Student: What is the target?

Tutor: It is a PemK/MazF family toxin of a type II toxin-antitoxin system from Rotaria sordida, possibly just one domain. The site is mostly loops, with a little strand and helix.

Student: Here is the target sequence: MRAKISIKHIYAAGDLATMFIYNLGKKLRPVVILSSSMHNKLRGARLIIAPLSSKPSNTALHQFAINPTDTLYEQVLKQKSNILFDYSAMIPPSYVKPTYDGLNEATLEATLIWWRWCINSILVAD

And the starting nanobody: QVQLVESGGGLVQAGGSLRLSCTASGRTDDIVLVAWFRQAPGKERDRVSAINWSDGSTWYHDSVKGRFTISRDNAKNTVYLQMNSLKPEDTAVYYCAAVTREDYQTRKPYRYWGQGTQVTVSS

The two are predicted to dock like this:
Amino acid sequence: MRAKISIKHIYAAGDLATMFIYNLGKKLRPVVILSSSMHNKLRGARLIIAPLSSKPSNTALHQFAINPTDTLYEQVLKQKSNILFDYSAMIPPSYVKPTYDGLNEATLEATLIWWRWCINSILVAD
Amino acid sequence: QVQLVESGGGLVQAGGSLRLSCTASGRTDDIVLVAWFRQAPGKERDRVSAINWSDGSTWYHDSVKGRFTISRDNAKNTVYLQMNSLKPEDTAVYYCAAVTREDYQTRKPYRYWGQGTQVTVSS
Repeated sequence: MRAKISIKHIYAAGDLATMFIYNLGKKLRPVVILSSSMHNKLRGARLIIAPLSSKPSNTALHQFAINPTDTLYEQVLKQKSNILFDYSAMIPPSYVKPTYDGLNEATLEATLIWWRWCINSILVAD
Repeated sequence: QVQLVESGGGLVQAGGSLRLSCTASGRTDDIVLVAWFRQAPGKERDRVSAINWSDGSTWYHDSVKGRFTISRDNAKNTVYLQMNSLKPEDTAVYYCAAVTREDYQTRKPYRYWGQGTQVTVSS
């Protein structure tokens, strides 16, 4: 839009974006950004994301339910959805497109607490 | 700061159409989302439709999907809501609201609102 100044989008934890997942079909998927803006602004940094799904799952341990009202502007989610932490991935920023919506502050805090708990449960030594 | 002014409301028979306009002024180059809300007497304000200012992607409440169309004219800083096949339950005051980049970055709710325009659908 502005030819004089190019403003790079810097993702922050809690942002909602859409992602093309070509090895799983041609559908845009909502994802939540889990990595912080301090990390994401670094040159070459990959984003840590988790996809959202409205489909029920039995693995509540690695999932966190959110409603559209848990987002700032209700722009992305149409119905109750689960953040799928066990499907998290590190991806280049070019794979996602910003939605300009995000988790509200309380839901972001809860999401990150649950994410840390999921990581700790995964990293337990055998 | 952003100012929003709605227009285009009025009285219409069921099955009819109206086109609402929301014109933005002030610091309009910071707007990232515009939404239409409606509020019937004694009810909470509900989001009807929204448009992403940067890529034009749209959202519709299920109750209006297929009947209402949101669009924008960036040259006029104006968002339109084309309302077709109107029903008496669409009767409400319609408000436009905007989110700026700063609002999004600081996780603020919708802060910029118009004065509202009355839509009345008679049976």

How should I read the results?

Tutor: Every structure and binding effect here comes from computation, not measurement. Numbering is sequential along each chain, with no antibody scheme. Mutations are in the binder, and each round starts from the running best and is compared with it.

Student: What does Y104F do in CDR3?

Tutor: It gives a predicted gain and becomes the running best. Phe104 gives up the tyrosine's hydrogen bond to target Asp15 but still packs against Asp15, Tyr73, Tyr100 and Asp101. The ring seems to matter more than its hydroxyl, which may be costly to bury.

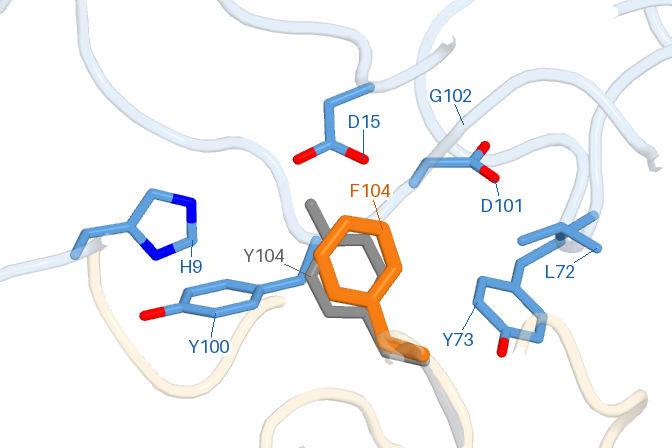
Y104F near target Asp15, Tyr73 and Tyr100, with the old side chain gray, the new one orange and target residues blue. Here and below, any dashes link polar atoms that lie close in one sampled model; the discussion ignores those that don't recur across predictions.

Student: What about S57L with F104Y?

Tutor: The pair underperforms in silico. In CDR2, Leu57 only grazes target Gln75, as serine did. Tyr104 regains the bond to target Asp15 and packs against His9 instead of Tyr73. This fits a preference for phenylalanine, though the leucine may contribute.

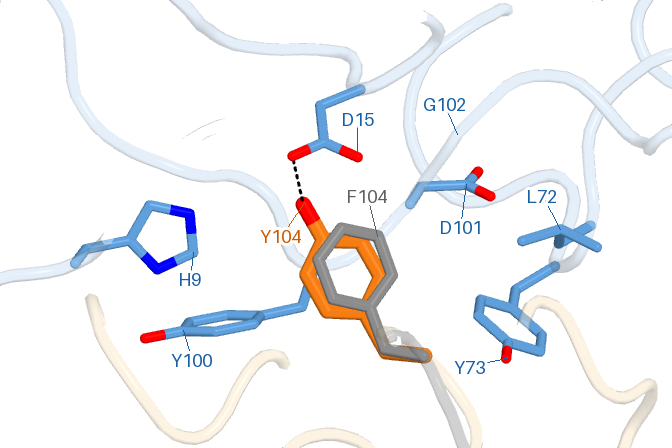
F104Y among target His9, Asp15, Tyr73 and Tyr100.

Student: And L33M, N52Y, R101I and D103Y together?

Tutor: That is a large predicted loss, with no reliable pose. Previously, CDR1's Leu33 lay against target Tyr73 and Gln75, and CDR2's Asn52 bonded to the backbone of target Thr99, while the two CDR3 residues made little contact. Crowding is possible, but no mutation can be singled out.

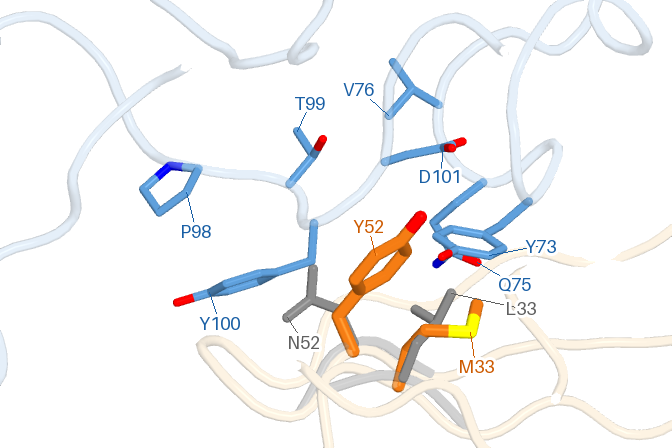
N52Y and L33M laid onto the earlier pose, near target Tyr73, Gln75 and Thr99.

Student: How does A50E fare in CDR2?

Tutor: It is a far poorer predicted binder, and its placement is uncertain. Ala50 just brushes target Gln75, so there may be little room for a longer, charged side chain.

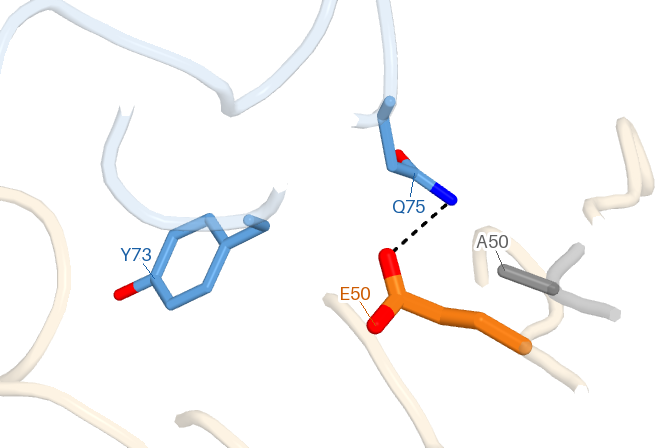
A50E beside target Tyr73 and Gln75.

Student: What happens with R107S in CDR3?

Tutor: It brings a predicted loss. Arg107 forms a salt bridge with target Asp15, bonds to the backbone of Ala13 and Leu103, and packs against Leu72. Serine keeps only the Leu72 contact, presumably being too short to reach the polar partners.

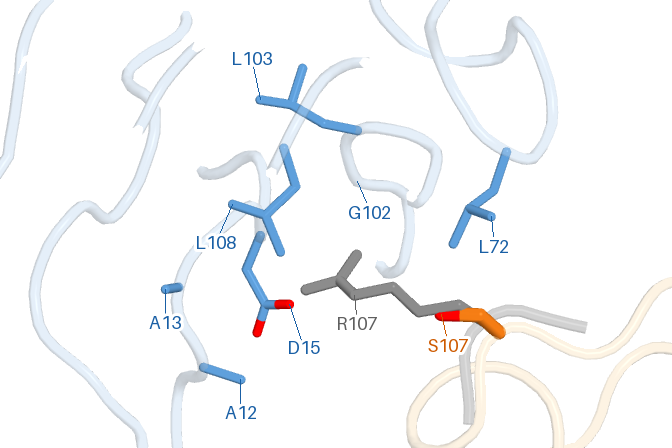
R107S near target Ala13, Asp15, Leu72 and Leu103.

Student: How about W53P with K108M?

Tutor: This outperforms in silico, and both are carried forward. CDR2's Trp53 had no stable contact, whereas Pro53 packs against target Met1, as binder Ile31 and framework Asn74 now do. In CDR3, Met108 keeps lysine's backbone bond to target Tyr73. Engaging the target's N-terminus may explain the gain, but neither mutation is tested alone.

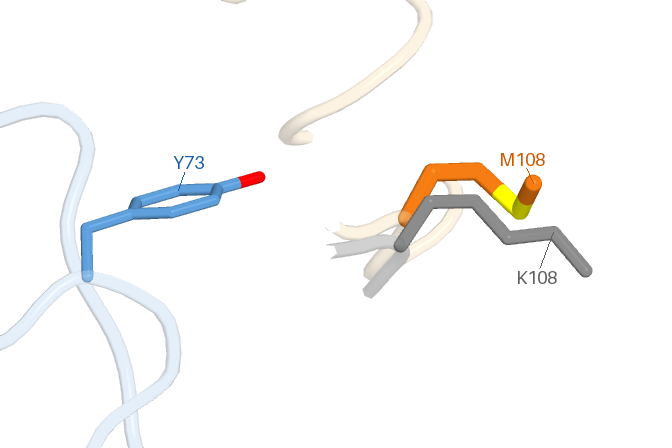
K108M beside target Tyr73.

Student: What do S54E and M108R do?

Tutor: They make a poorer predicted binder. CDR2's Ser54 hardly touched target Ala3, while Glu54 hydrogen-bonds to target Tyr100. Arg108 preserves the backbone bond to target Tyr73. These contacts do not explain the loss.

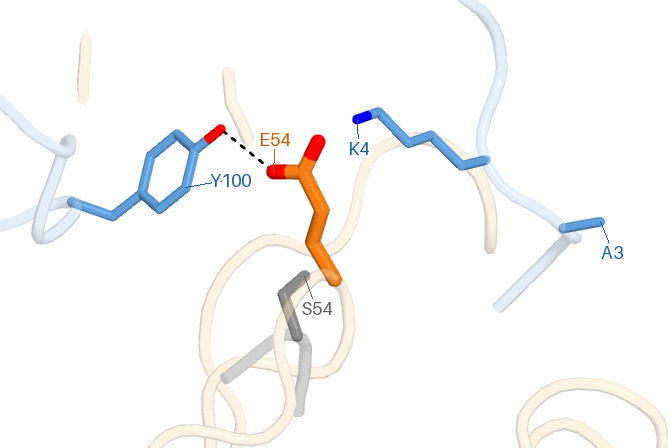
S54E near target Ala3, Lys4 and Tyr100.

Student: And V99K in CDR3?

Tutor: The predicted loss is large, and no dependable pose emerges. Val99 rests against target Tyr73, so lysine probably forces a charge into a spot suited to a compact nonpolar group.

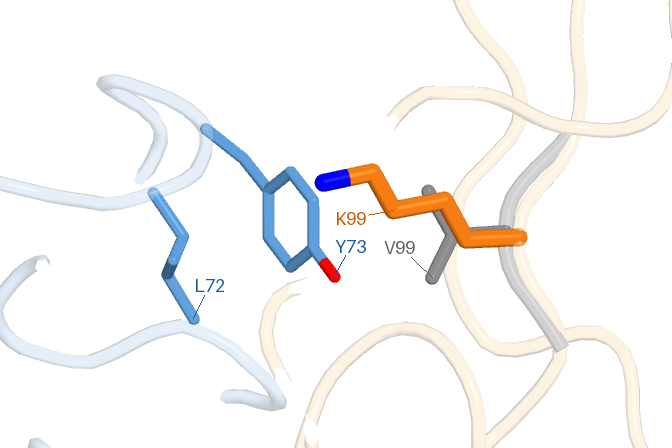
V99K laid onto the earlier pose, beside target Leu72 and Tyr73.

Student: What if S54E, Q105R and M108R are combined?

Tutor: They underperform in silico. Glu54 again bonds to target Tyr100, Arg108 keeps the backbone bond, and CDR3's Arg105, like glutamine, finds no lasting partner. Binder Asn77 loses its packing on target Met1, which may contribute.

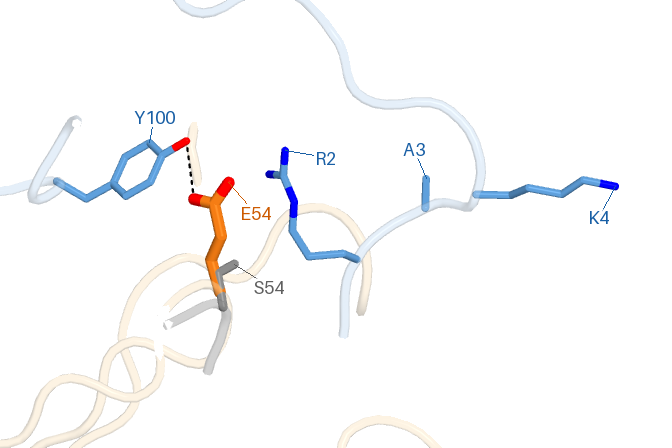
S54E near target Arg2, Ala3 and Tyr100.

Student: What does F104D do?

Tutor: It is a much poorer predicted binder, with no trustworthy pose. Phe104 nestles among target Asp15, Leu72, Tyr73, Tyr100 and Asp101. Aspartate removes the ring and would put a negative charge near those target aspartates, so lost packing and repulsion are both plausible.

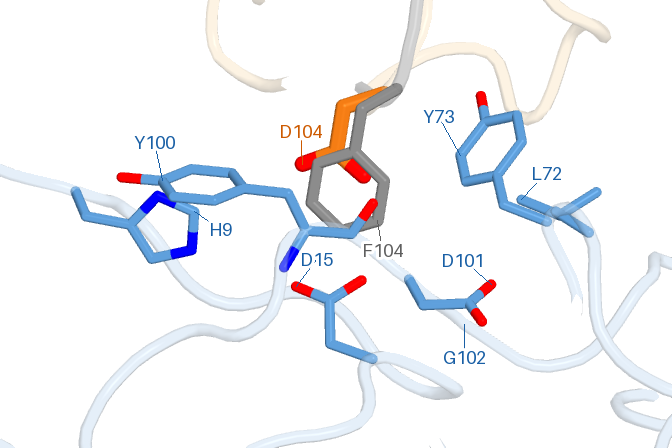
F104D among target Asp15, Leu72, Tyr73, Tyr100 and Asp101.

Student: And just S54E with Q105R?

Tutor: The result is a predicted loss. Glu54 now forms a salt bridge with target Arg2, binder Arg107 forms one with target Glu105, and binder Arg105 skims target Ile10. However, binder Ile31, Asn74 and Asn77 stop packing against target Met1, which may outweigh the new charge pairs.

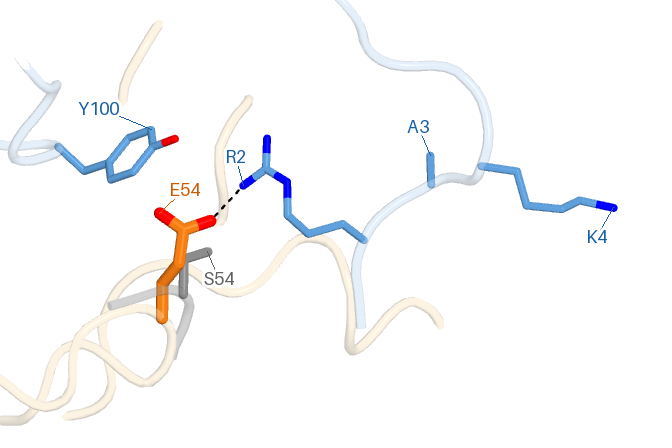
S54E near target Arg2, Lys4 and Tyr100.

Student: How does N52L do alone?

Tutor: Predicted binding is about level, so it is not kept. Asn52 only lightly touched target Gln75, Thr99 and Tyr100, whereas leucine packs against Tyr100. Binder Leu33, Arg47 and Phe104 each lose some packing, perhaps cancelling the benefit.

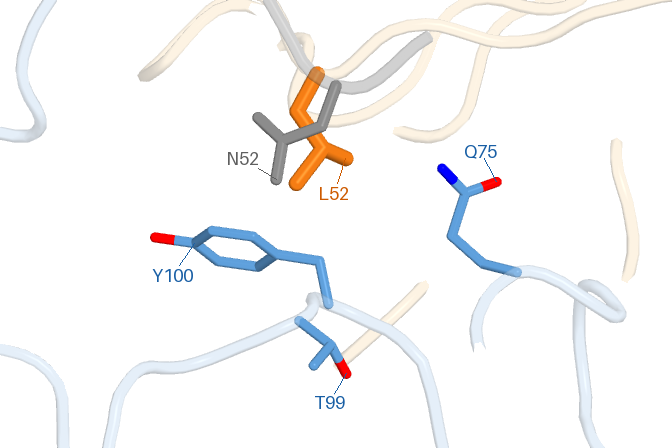
N52L near target Gln75, Thr99 and Tyr100.

Student: What about N52L, S57D, Q105R and R111Q?

Tutor: This is a better predicted binder and the new running best. Leu52 packs against target Thr99 and Tyr100. Asp57 forms a salt bridge with target Lys27, which serine lacked, and binder Asp55 pairs with target Lys97. CDR3 positions 105 and 111 have no stable contact before or after, and binder Arg107 loses its bridge to target Asp15. Acidic groups facing lysines plausibly help, but the credit belongs to the set.

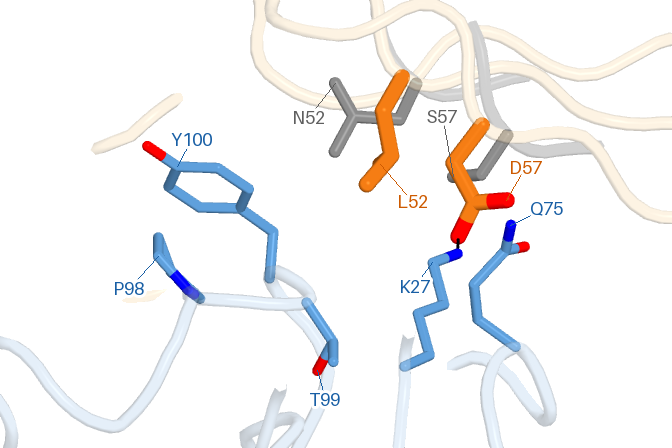
N52L and S57D near target Lys27, Thr99 and Tyr100.

Student: What does S54E do by itself now?

Tutor: It makes little predicted difference and is left out. Glu54 packs against and bonds to target Tyr100, which serine only brushed, and binder Arg107 regains its bridge to target Asp15. Binder Asn74 loses its hydrogen bonding to target Met1, possibly offsetting this.

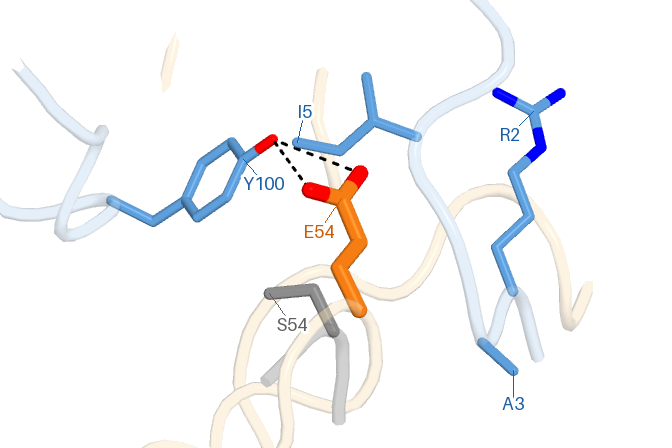
S54E near target Arg2, Ala3 and Tyr100.

Student: How do D29R, W59R, F104W and R107H fare?

Tutor: They underperform in silico, and the pose moves. CDR1's Arg29 loses aspartate's faint contact with target Arg2 and Lys4. CDR2's Arg59 holds target Gln75 but not Lys78. Trp104 trades target Asp15 and Leu72 for His9 and Tyr73, while His107 lacks arginine's bonds to the target backbone. Binder Ile31 and Pro53 also leave target Met1, so the blame is hard to place.

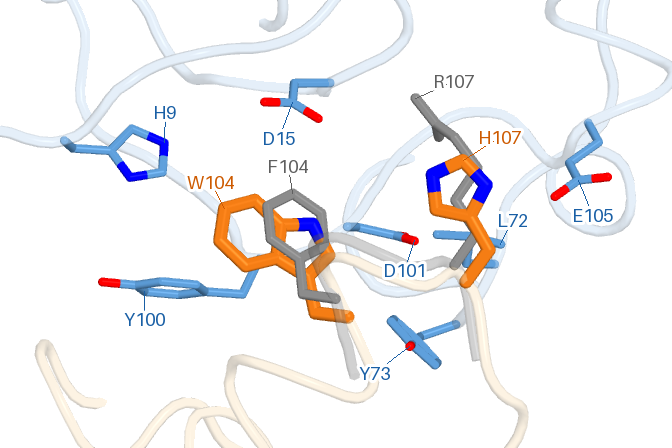
F104W and R107H near target His9, Asp15, Leu72 and Tyr73.

Student: And I31T with P109A?

Tutor: That is a predicted loss. CDR1's Ile31 packed against target Met1, but the smaller, more polar threonine does not, and binder Asn74 loses a bond to Met1 too. CDR3's Ala109 gives up proline's light touch on target Tyr73 and may loosen the loop. Either could matter.

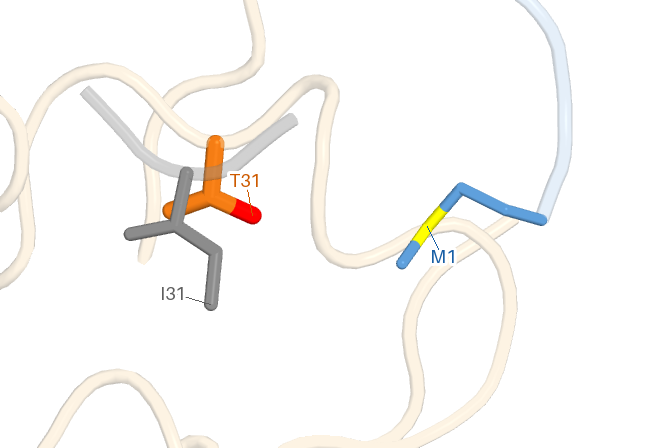
I31T beside target Met1.

Student: What about P53A, R107W and M108L?

Tutor: They give a far poorer predicted binder. Ala53 loses proline's packing on target Met1. Trp107 and Leu108 make no lasting contact, forfeiting the bonds to target Ala13, Leu103 and Tyr73, and framework Arg47 loses its bonds to target Glu74 and Gln75. CDR3 seems partly dislodged, perhaps by the bulky tryptophan.

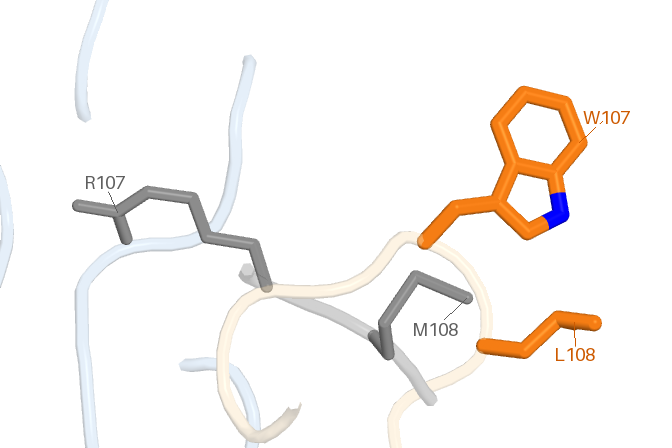
R107W and M108L, with the old binder laid onto the new pose and no target residue close enough to draw.

Student: And S54E, T106G and M108R?

Tutor: They outperform in silico and are all kept. Glu54 packs against and bonds to target Tyr100, Arg108 retains the backbone bond to target Tyr73, and CDR3 position 106 has no stable contact either way. Binder Arg105 gains a salt bridge with target Asp15, though binder Asn74 loses its bonding to target Met1. Glycine may let the loop adjust, but it is not tested alone. S54E with M108R lost earlier, so context seems to matter.

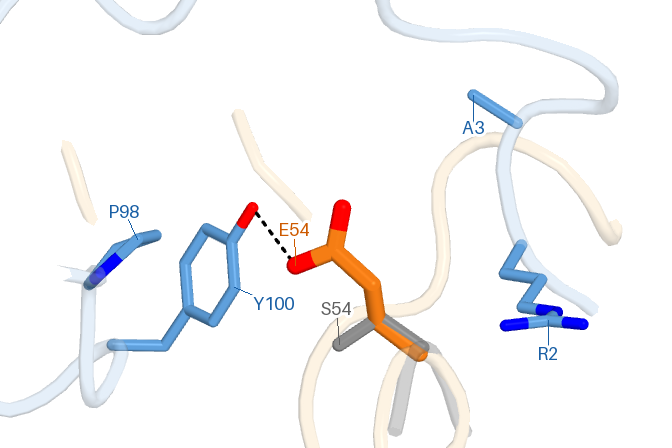
S54E near target Arg2, Pro98 and Tyr100.

Student: Which design is best overall?

Tutor: That last one, a far better predicted binder than the start, with a confidently modelled interface. It carries N52L, W53P, S54E, S57D, Y104F, Q105R, T106G, K108R and R111Q.

Its sequence is: QVQLVESGGGLVQAGGSLRLSCTASGRTDDIVLVAWFRQAPGKERDRVSAILPEDGDTWYHDSVKGRFTISRDNAKNTVYLQMNSLKPEDTAVYYCAAVTREDFRGRRPYQYWGQGTQVTVSS

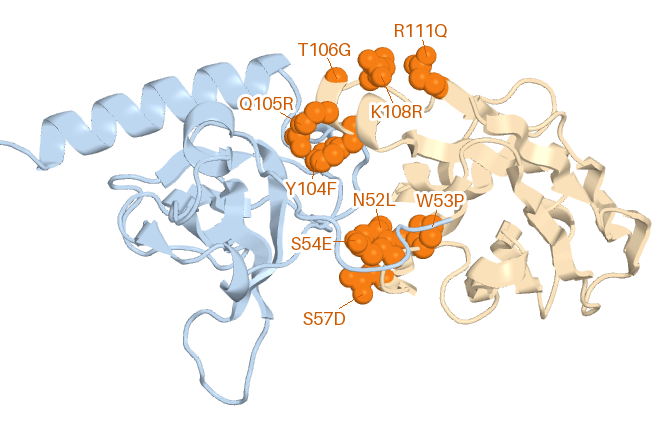
The final complex, with the target pale blue, the binder pale orange and side chains that differ from the start as orange spheres.

Student: So what does this target want from a binder?

Tutor: The predictions favor nonpolar packing around target Tyr73 and Tyr100, supplied by binder Val32, Leu33, Leu52, Val99, Tyr110 and Phe104, whose plain ring beats tyrosine. They favor arginine at binder 107 to reach the target backbone at Ala13 and Leu103, and the best design also uses Arg47 to hold the target's Tyr73 to Gln75 stretch.

At the edges, the better designs cover target Met1 with binder Ile31 and Pro53, and place an acidic CDR2 side chain near target Lys97 and a basic CDR3 one near target Asp15. Binder 108 bonds through its backbone and accepts several long side chains.

The predictions argue against glutamate at binder 50, lysine at 99, aspartate at 104 and replacing Arg107. They also warn against trusting a new hydrogen bond or salt bridge that comes at the cost of existing packing.